Engineer: The target is an AHH domain-containing protein from Pseudomonadales.

Target sequence: MIDPLGLCSSKLNNALGGTTGDHLQAHHVIPEQIWKNHTSFFSAIGLGGDMDKKENGVLMPESEAKAKQMGRMFYHCGSHTKYSEGVDFEVSRISTAYSAGTITDSVARDKIAALQNRNRVLLQAPGVPGITPKRLG

Starting binder: MSEEYQRQNIDAIVFLIRLAQGGDPDSPESKKEAEEIAEAKEYGDGFLFFLYVESLSKEEKEKLIELFKKYAEKFPLLRKYIEKVIEFIKKN

The predicted pose of the binder on its target:
């Protein structure tokens, strides 16, 4: 069964150490559709099969209420087209540089990890006092 | 759209927000973390922070700017990063 809200990330949830009933959802930092659109690139730089590893994951509250309870900046509910477009732009930049021979596979891997780490830091960020949690758009 | 996503020091942003949640800006741990962030000199793509800022009301933007101004005075080593964040918020 595939969950259109991305709840089919039970492999990712296990990799992140999530527990059943904790009301957190594992979400791909590089969204599944972006990863799949770049499958040949990820394979070429040695990351084939890594979509569901913890390096590509974050546990997210699924509602504003849960985000408030957890003191989080973001929650994830529904589509995140702008986030996905931003990630796709950054992955495409790295992929293009790799294909052009401007960077090595090792540098490309470092850049992908950096993208994942920077986004995870903000996705896990605490809320700002006096500002409500925001849906990841 | 690259100007809307200008690079930011994401670690500095998150550090200051954690302090606002109840951290102690005068603690040795906070001073050490500020030094480490300044020494790393890491800029990241700012598109996710842009999405956050875009979702803010005018009043929320003002609150966020005031928070960062407060901490720019407290952490001179991070001042240039913080001022860049404030400029980004005002622009967007």
């Amino acid at each position: 069964m595939i969950d259109p809200l991305g709840l089919c990330s039970s492999k990712l949830n296990n990799a992140l150490g999530g527990t059943t009933g904790d009301h957190l959802q594992a979400h791909h930092v590089i969204p599944e559709q972006i990863w799949k659109n770049h499958t040949s690139f990820f394979s070429a730089i040695g990351l084939g099969g890594d979509m569901d590893k913890k390096e590509n994951g974050v546990l997210m509250p699924e509602s504003e209420a849960k985000a408030k309870q957890m003191g989080r900046m973001f929650y994830h509910c529904g589509s995140h087209t702008k986030y996905s477009e931003g990630v796709d732009f950054e992955v495409s930049r790295i992929s293009t540089a790799y294909s052009a021979g401007t960077i090595t596979d090792s540098v490309a891997r470092d850049k992908i990890a950096a993208l994942q780490n920077r986004n995870r830091v903000l996705l896990q960020a605490p809320g700002v006092p006096g500002i409500t949690p925001k849906r990841l758009g | 759209m690259s100007e809307e996503y200008q690079r930011q020091n994401i670690d500095a942003i998150v550090f200051l927000i954690r302090l606002a949640q109840g951290g102690d800006p005068d603690s040795p741990e906070s001073k050490k973390e500020a030094e480490e962030i300044a020494e790393a000199k890491e800029y990241g793509d700012g598109f996710l922070f842009f999405l956050y800022v875009e979702s803010l009301s005018k009043e929320e933007k003002e609150k966020l700017i005031e928070l960062f101004k407060k901490y720019a005075e407290k952490f001179p080593l991070l001042r240039k990063y913080i001022e860049k964040v404030i400029e980004f918020i005002k622009k967007n």

Analyst: All structures and binding changes here are computed predictions, not laboratory measurements.

Engineer: With E54A and L67H, is the binder predicted to hold onto the target as well as before?

Analyst: No, less well. Ala54 loses the salt bridge to target Lys82, while His67, like the leucine, only grazes the loop around target Val128. Binder Ile17 and Ala20 also lose contacts with that loop. Neither replacement can be blamed alone.

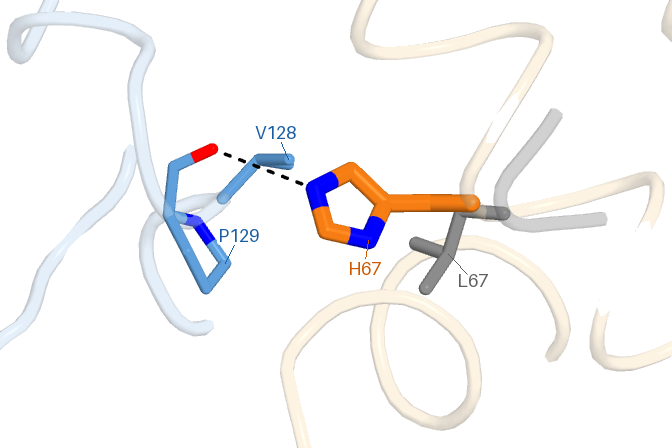
L67H near target Val128 and Pro129, with the old side chain gray, the new one orange and target residues blue. Each close-up shows one of several predicted models, with close polar atoms joined by dashes; some don't hold up in repeat predictions, and the text doesn't count them.

Engineer: Evaluate R18M: better binder, worse or equivalent?

Analyst: Worse, by prediction. Arg18 in helix 1 rests against target Pro126, but methionine finds no steady partner. The same helix loses contact with target Val121, Leu122 and Pro129, so arginine may help seat it.

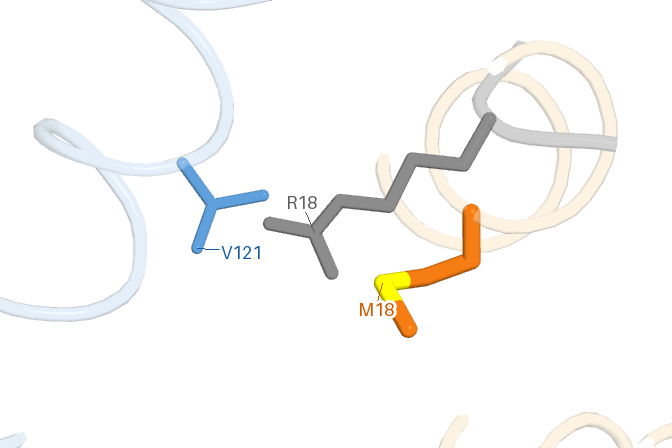
R18M near target Val121, with the old binder laid onto the new pose.

Engineer: Is L56K expected to be deleterious to binding?

Analyst: Yes, deleterious. Loop residue Leu56 hardly reaches the target, whereas lysine meets its Ile131 and hydrogen-bonds to Thr132 and the Pro133 backbone. However, binder Phe47 and Leu51 lose contacts with the target's helices, which may outweigh those gains.

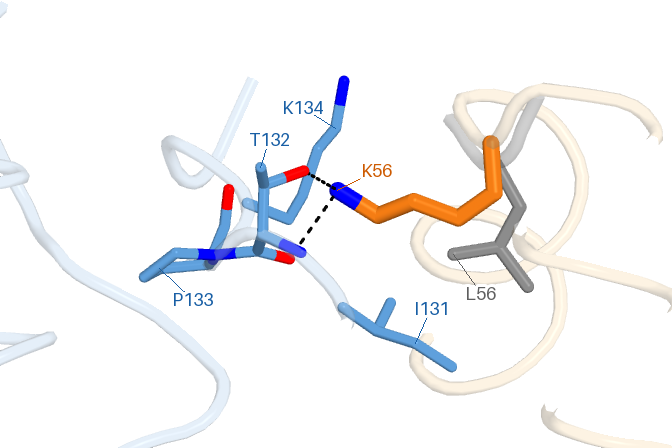
L56K beside target Ile131, Thr132, Pro133 and Lys134.

Engineer: Characterise the outcome of D45N with F47I.

Analyst: Predicted binding is about unchanged, so the parent stays. Asn45 still touches target Glu90, without aspartate's like charge. In helix 3, Ile47 keeps target Tyr83 and Gly86 but trades Val87 and Asn119 for Lys82. Gains and losses may cancel.

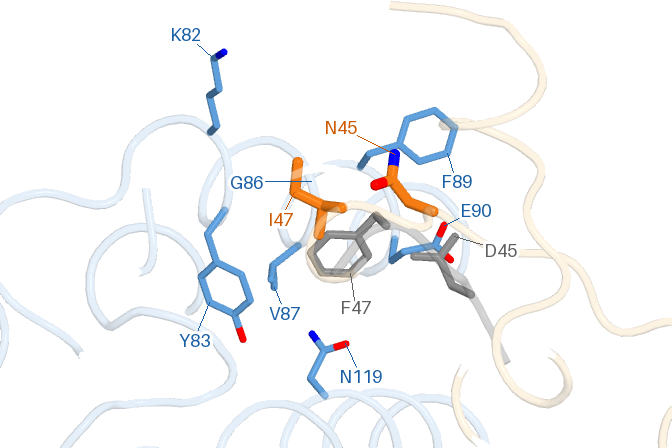
F47I and D45N near target Tyr83, Gly86 and Glu90.

Engineer: Does a variant with R18F and Y52F hold on just as well?

Analyst: No, its modelled hold is weaker. Phe18 loses target Pro126, and helix 1 gives up other contacts along that loop. Phe52 in helix 3 keeps tyrosine's contacts with target Met73, Phe74 and Lys134 and adds Ile131. Position 18 is the likelier cause, though this pair cannot prove it.

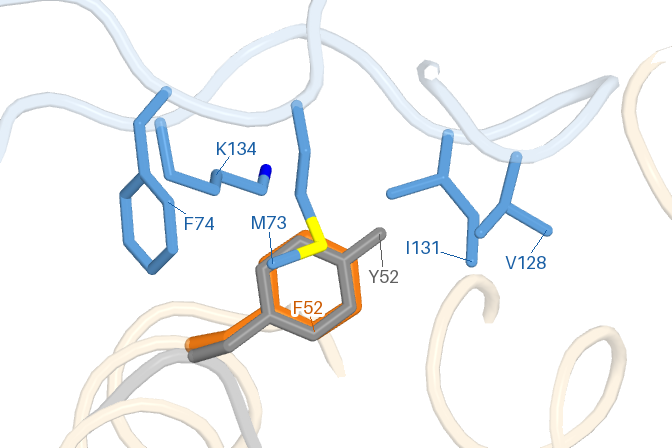
Y52F among target Met73, Phe74, Ile131 and Lys134.

Engineer: Evaluate L51V with Y52W: better, worse or equivalent?

Analyst: A worse binder is predicted. The shorter Val51 keeps target Lys82 but exchanges Tyr83 for Gly137. Trp52 adds target Val128 and Ile131, yet helix 1 loses several hydrophobic contacts. Either the shortened side chain or the bulkier ring could be responsible.

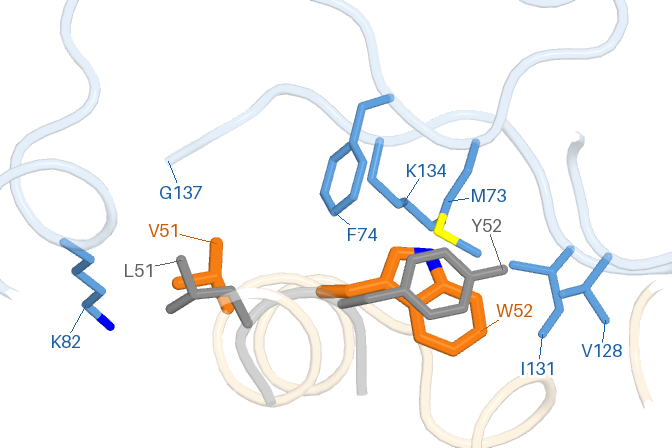
Y52W and L51V near target Met73, Phe74, Lys82 and Gly137.

Engineer: Is A20I deleterious?

Analyst: Yes, according to the prediction. Both side chains lie against target Pro129, so the extra bulk in helix 1 brings no new partner. Binder Lys63 loses its hydrogen bond to the target's Gly130 backbone, perhaps because isoleucine nudges that loop.

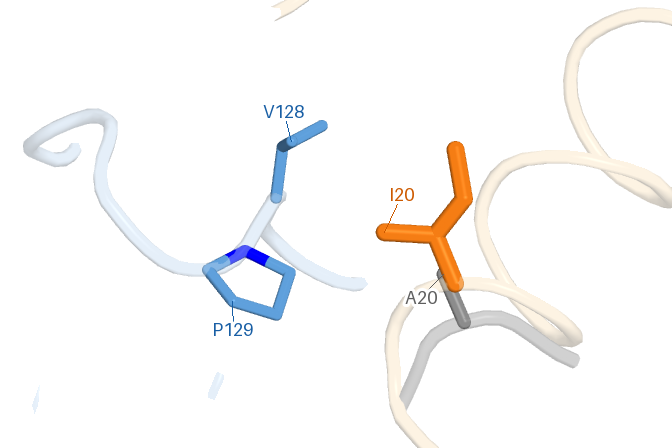
A20I beside target Val128 and Pro129.

Engineer: Characterise the outcome of F47Y.

Analyst: Computed binding is essentially unchanged. Tyrosine keeps target Gly86, loses Tyr83, Val87 and Asn119, and meets Lys82, hydrogen-bonding to its backbone. The new contacts may offset the old ones. The parent keeps phenylalanine.

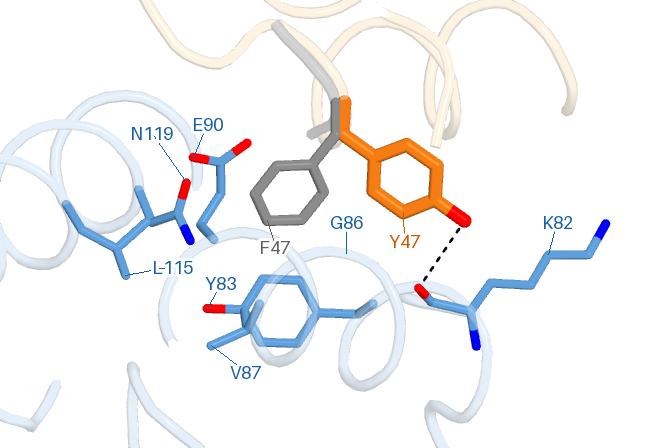
F47Y near target Lys82, Tyr83, Gly86 and Val87.

Engineer: Does the Y52R variant hold on as well as the parent?

Analyst: No, it is predicted to hold far less well. Arginine abandons target Met73, Phe74 and Lys134 and ends up against Gly137, near the like charge of Arg135, as the binder shifts. A charged side chain seems a poor substitute for a ring on this largely hydrophobic patch.

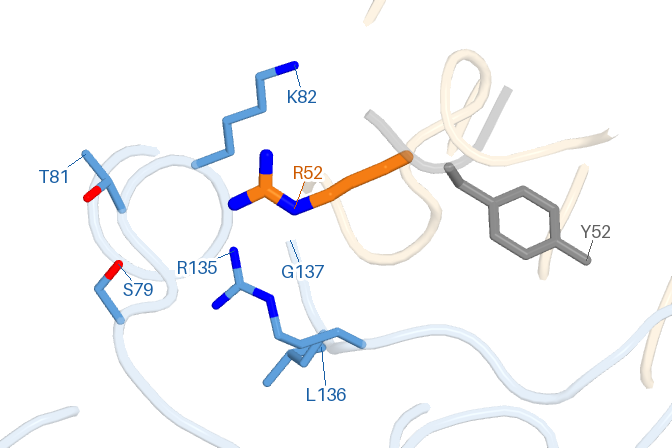
Y52R near target Arg135 and Gly137, with the old binder laid onto the new pose.

Engineer: Evaluate E60L: better, worse or equivalent?

Analyst: Far worse, in the prediction. Glu60 in helix 4 touches target Ile131, hydrogen-bonds to the Thr132 backbone and forms a salt bridge with Lys134. Leucine can make neither polar interaction, a plausible cause, but the variant's placement is too uncertain to describe its contacts.

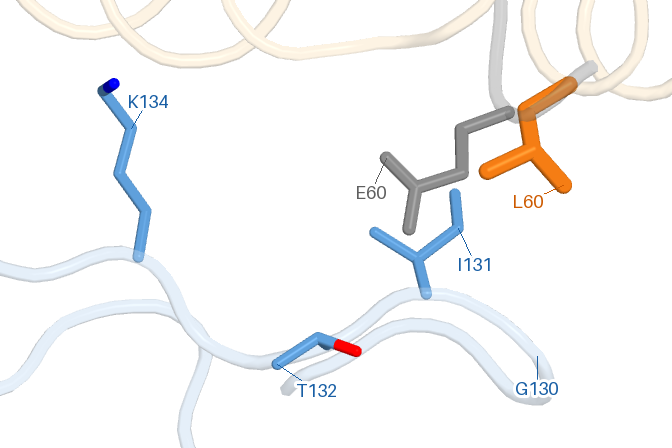
E60L with target Gly130, Ile131, Thr132 and Lys134.

Engineer: Is Y52L deleterious?

Analyst: Yes, severely so in the model. Leucine still touches target Met73, Phe74 and Lys134, although the binder loses contacts at Pro129 and Gly130. The contacts hardly explain so large a drop; a flat aromatic ring may fit in a way leucine cannot.

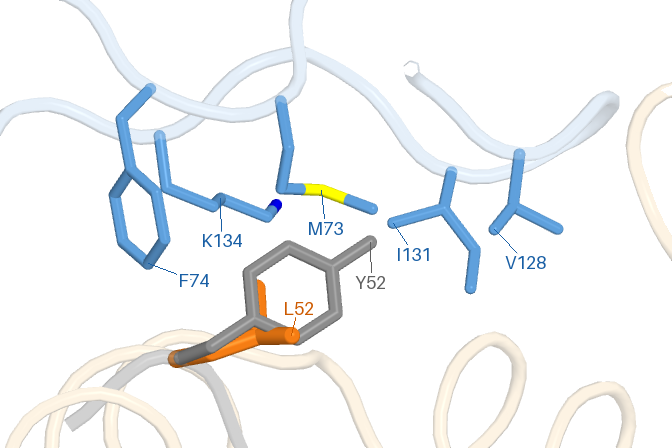
Y52L among target Met73, Phe74 and Lys134.

Engineer: Characterise the outcome of E54Q with K63Y.

Analyst: Binding is predicted to stay about level, and neither is kept. Gln54 loses the salt bridge to target Lys82. In helix 4, Tyr63 moves the backbone hydrogen bond from target Gly130 to Pro129 and leans on Pro129 and Ile131. Either the bridge is dispensable or tyrosine compensates.

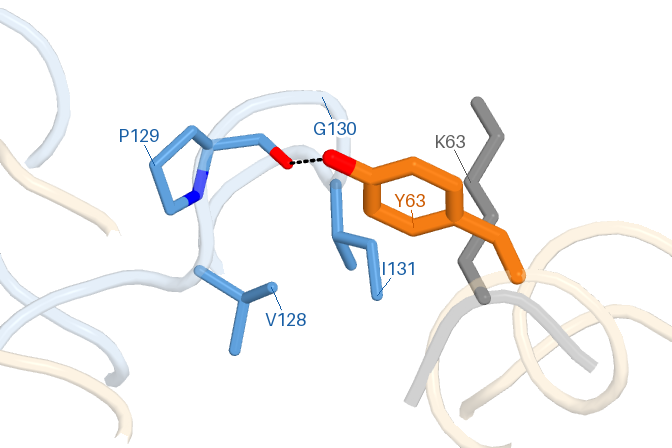
K63Y beside target Pro129, Gly130 and Ile131.

Engineer: With A20D and L48Q, does the binder hold on as well?

Analyst: Yes, about as well, by prediction, and the parent stands. Asp20 lets go of target Pro129. Gln48 in helix 3 loses target Phe74 and Leu123 but keeps Tyr83 and Leu122 and hydrogen-bonds to Asn119. That bond, and a new salt bridge from binder Asp11 to target Arg118, may make up the difference.

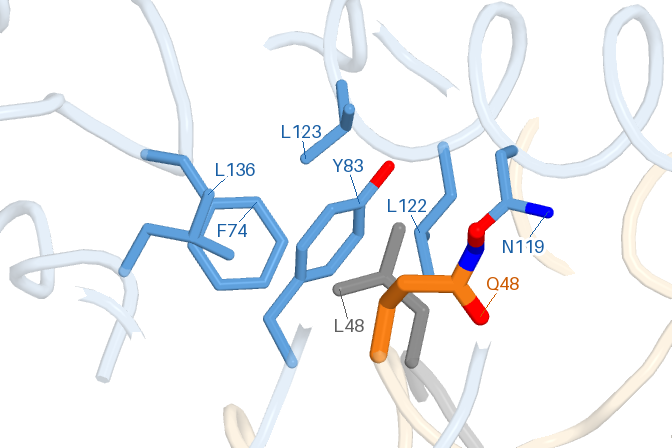
L48Q among target Phe74, Tyr83, Asn119, Leu122 and Leu123.

Engineer: Evaluate E60K: better, worse or equivalent?

Analyst: A far worse binder is predicted. Lysine still touches target Ile131 but loses the Thr132 hydrogen bond and the Lys134 salt bridge. Together with the leucine result, this suggests that glutamate's carboxylate is what matters.

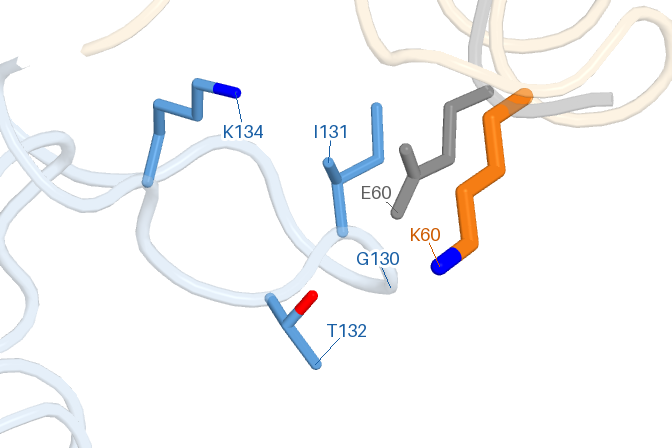
E60K beside target Ile131, Thr132 and Lys134.

Engineer: Is Q21N deleterious?

Analyst: No, it is predicted to be advantageous, and this variant becomes the parent. Asn21 in helix 1 keeps the hydrogen bond to the target's Gly127 backbone and rests against Pro129 instead of Pro126. The shorter amide may fit this loop more snugly. Binder Met1 also gains contact with target Glu85.

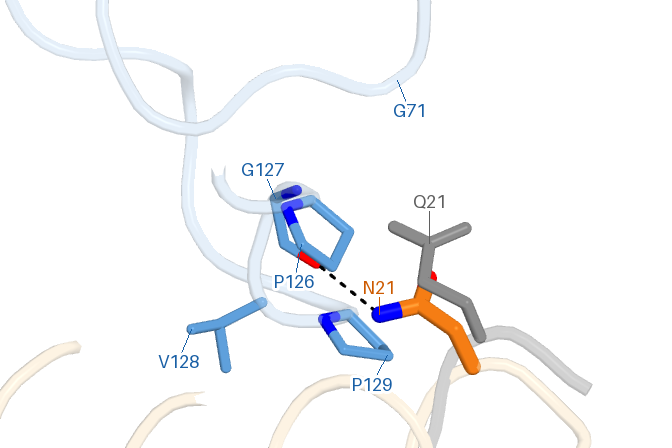
Q21N beside target Pro126, Gly127 and Pro129.

Engineer: Characterise the outcome of N21K with F47E.

Analyst: Predicted binding is impaired relative to the new parent. Lys21 touches target Pro126 and Pro129, but its hydrogen bond moves from the Gly127 backbone to that of Gly71. Glu47 loses target Tyr83 and only brushes Gly86. Either replacement could account for the decline.

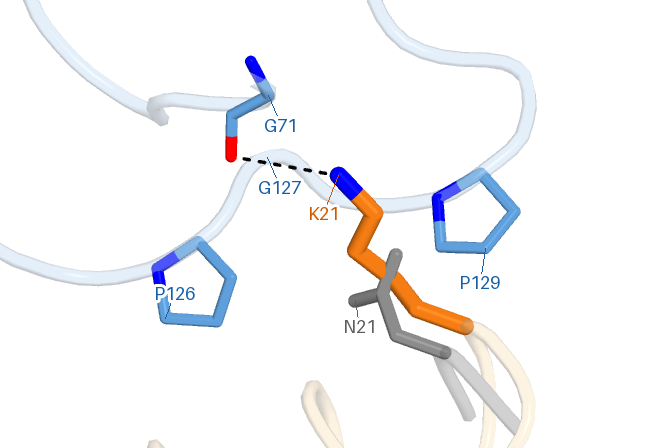
N21K near target Gly71, Pro126, Gly127 and Pro129.

Engineer: With S2A and Y52Q, does the binder hold on as well?

Analyst: No, the modelled hold is far weaker. Ala2 loses only a faint contact with target Phe89. Gln52 leaves target Met73, Phe74, Val128 and Lys134 for Gly137, and the binder shifts. The resemblance to Y52R points toward the missing ring, though this round does not isolate it.

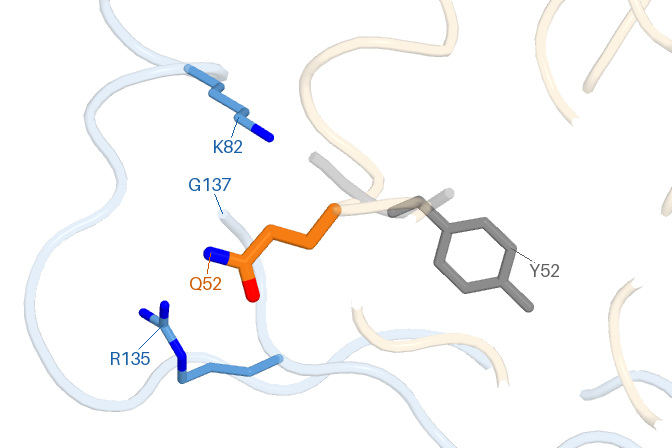
Y52Q near target Lys82, Arg135 and Gly137, with the old binder laid onto the new pose.

Engineer: Evaluate Y52F alone: better, worse or equivalent?

Analyst: Equivalent, by prediction, so tyrosine stays. Phenylalanine keeps all of its target contacts and adds Ile131, making the hydroxyl look dispensable. That casts suspicion on R18F in the earlier pair, although the parent differed then.

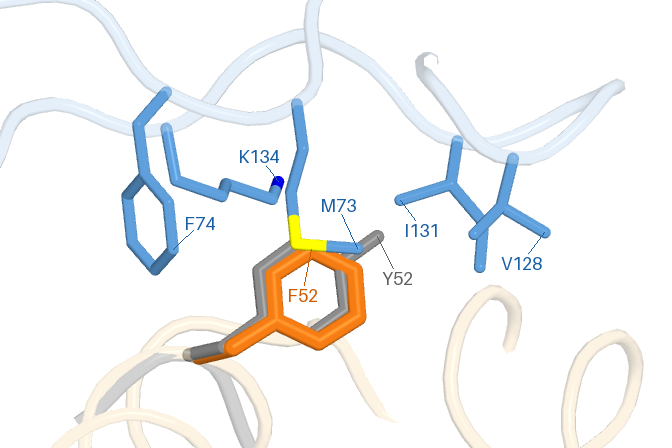
Y52F among target Met73, Phe74, Val128, Ile131 and Lys134.

Engineer: Is E3R with G44W deleterious?

Analyst: No, the pair is predicted to be advantageous, and both are kept. Arg3, like glutamate, only skims target Phe89, while binder Glu4 gains contact there. Loop residue Gly44 scarcely reaches target Arg118, but tryptophan lies against both Ala114 and Arg118. An indole suits arginine's flat, charged end and may explain the gain, though neither replacement is tested alone.

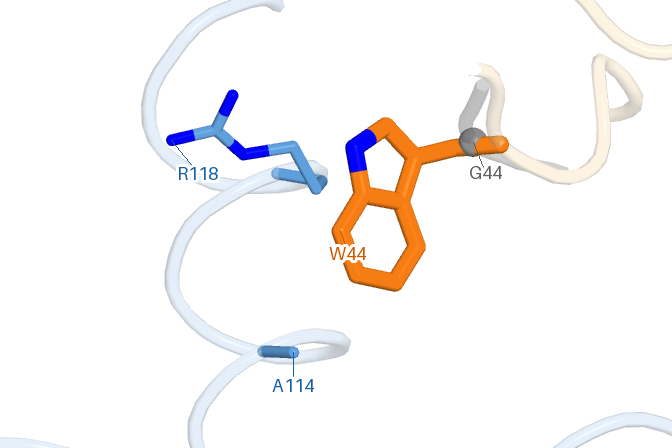
G44W beside target Ala114 and Arg118.

Engineer: Which design is best overall?

Analyst: The one carrying E3R, Q21N and G44W. It is predicted to bind far better than the start, with a confidently modelled interface.

Final binder: MSREYQRQNIDAIVFLIRLANGGDPDSPESKKEAEEIAEAKEYWDGFLFFLYVESLSKEEKEKLIELFKKYAEKFPLLRKYIEKVIEFIKKN

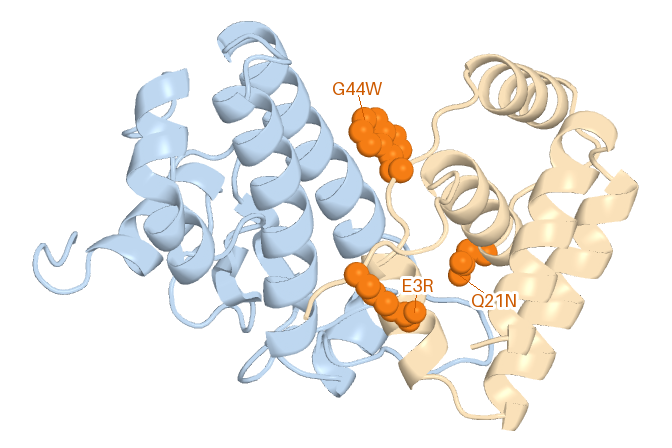
The final complex, with the target pale blue, the binder pale orange and side chains that differ from the start as orange spheres.

Engineer: What does this target want from a binder?

Analyst: The predictions most clearly favor tyrosine or phenylalanine at binder position 52, against target Met73 and Phe74, and glutamate at 60, facing target Thr132 and Lys134. Along the target loop from Pro126 to Pro129, they favor binder Arg18, a small residue at 20 and asparagine at 21. Binder Phe47, Leu48 and Leu51 cover the area around target Tyr83, with some latitude: position 47 tolerates tyrosine and, in paired replacements, isoleucine, while 48 tolerates glutamine in a pair. Trp44 against target Arg118 is favored in the company of Arg3.

They argue against leucine, arginine and probably glutamine at binder position 52, leucine or lysine at 60, methionine at 18 and isoleucine at 20. They also disfavor lysine at 56, where new hydrogen bonds come with lost packing elsewhere.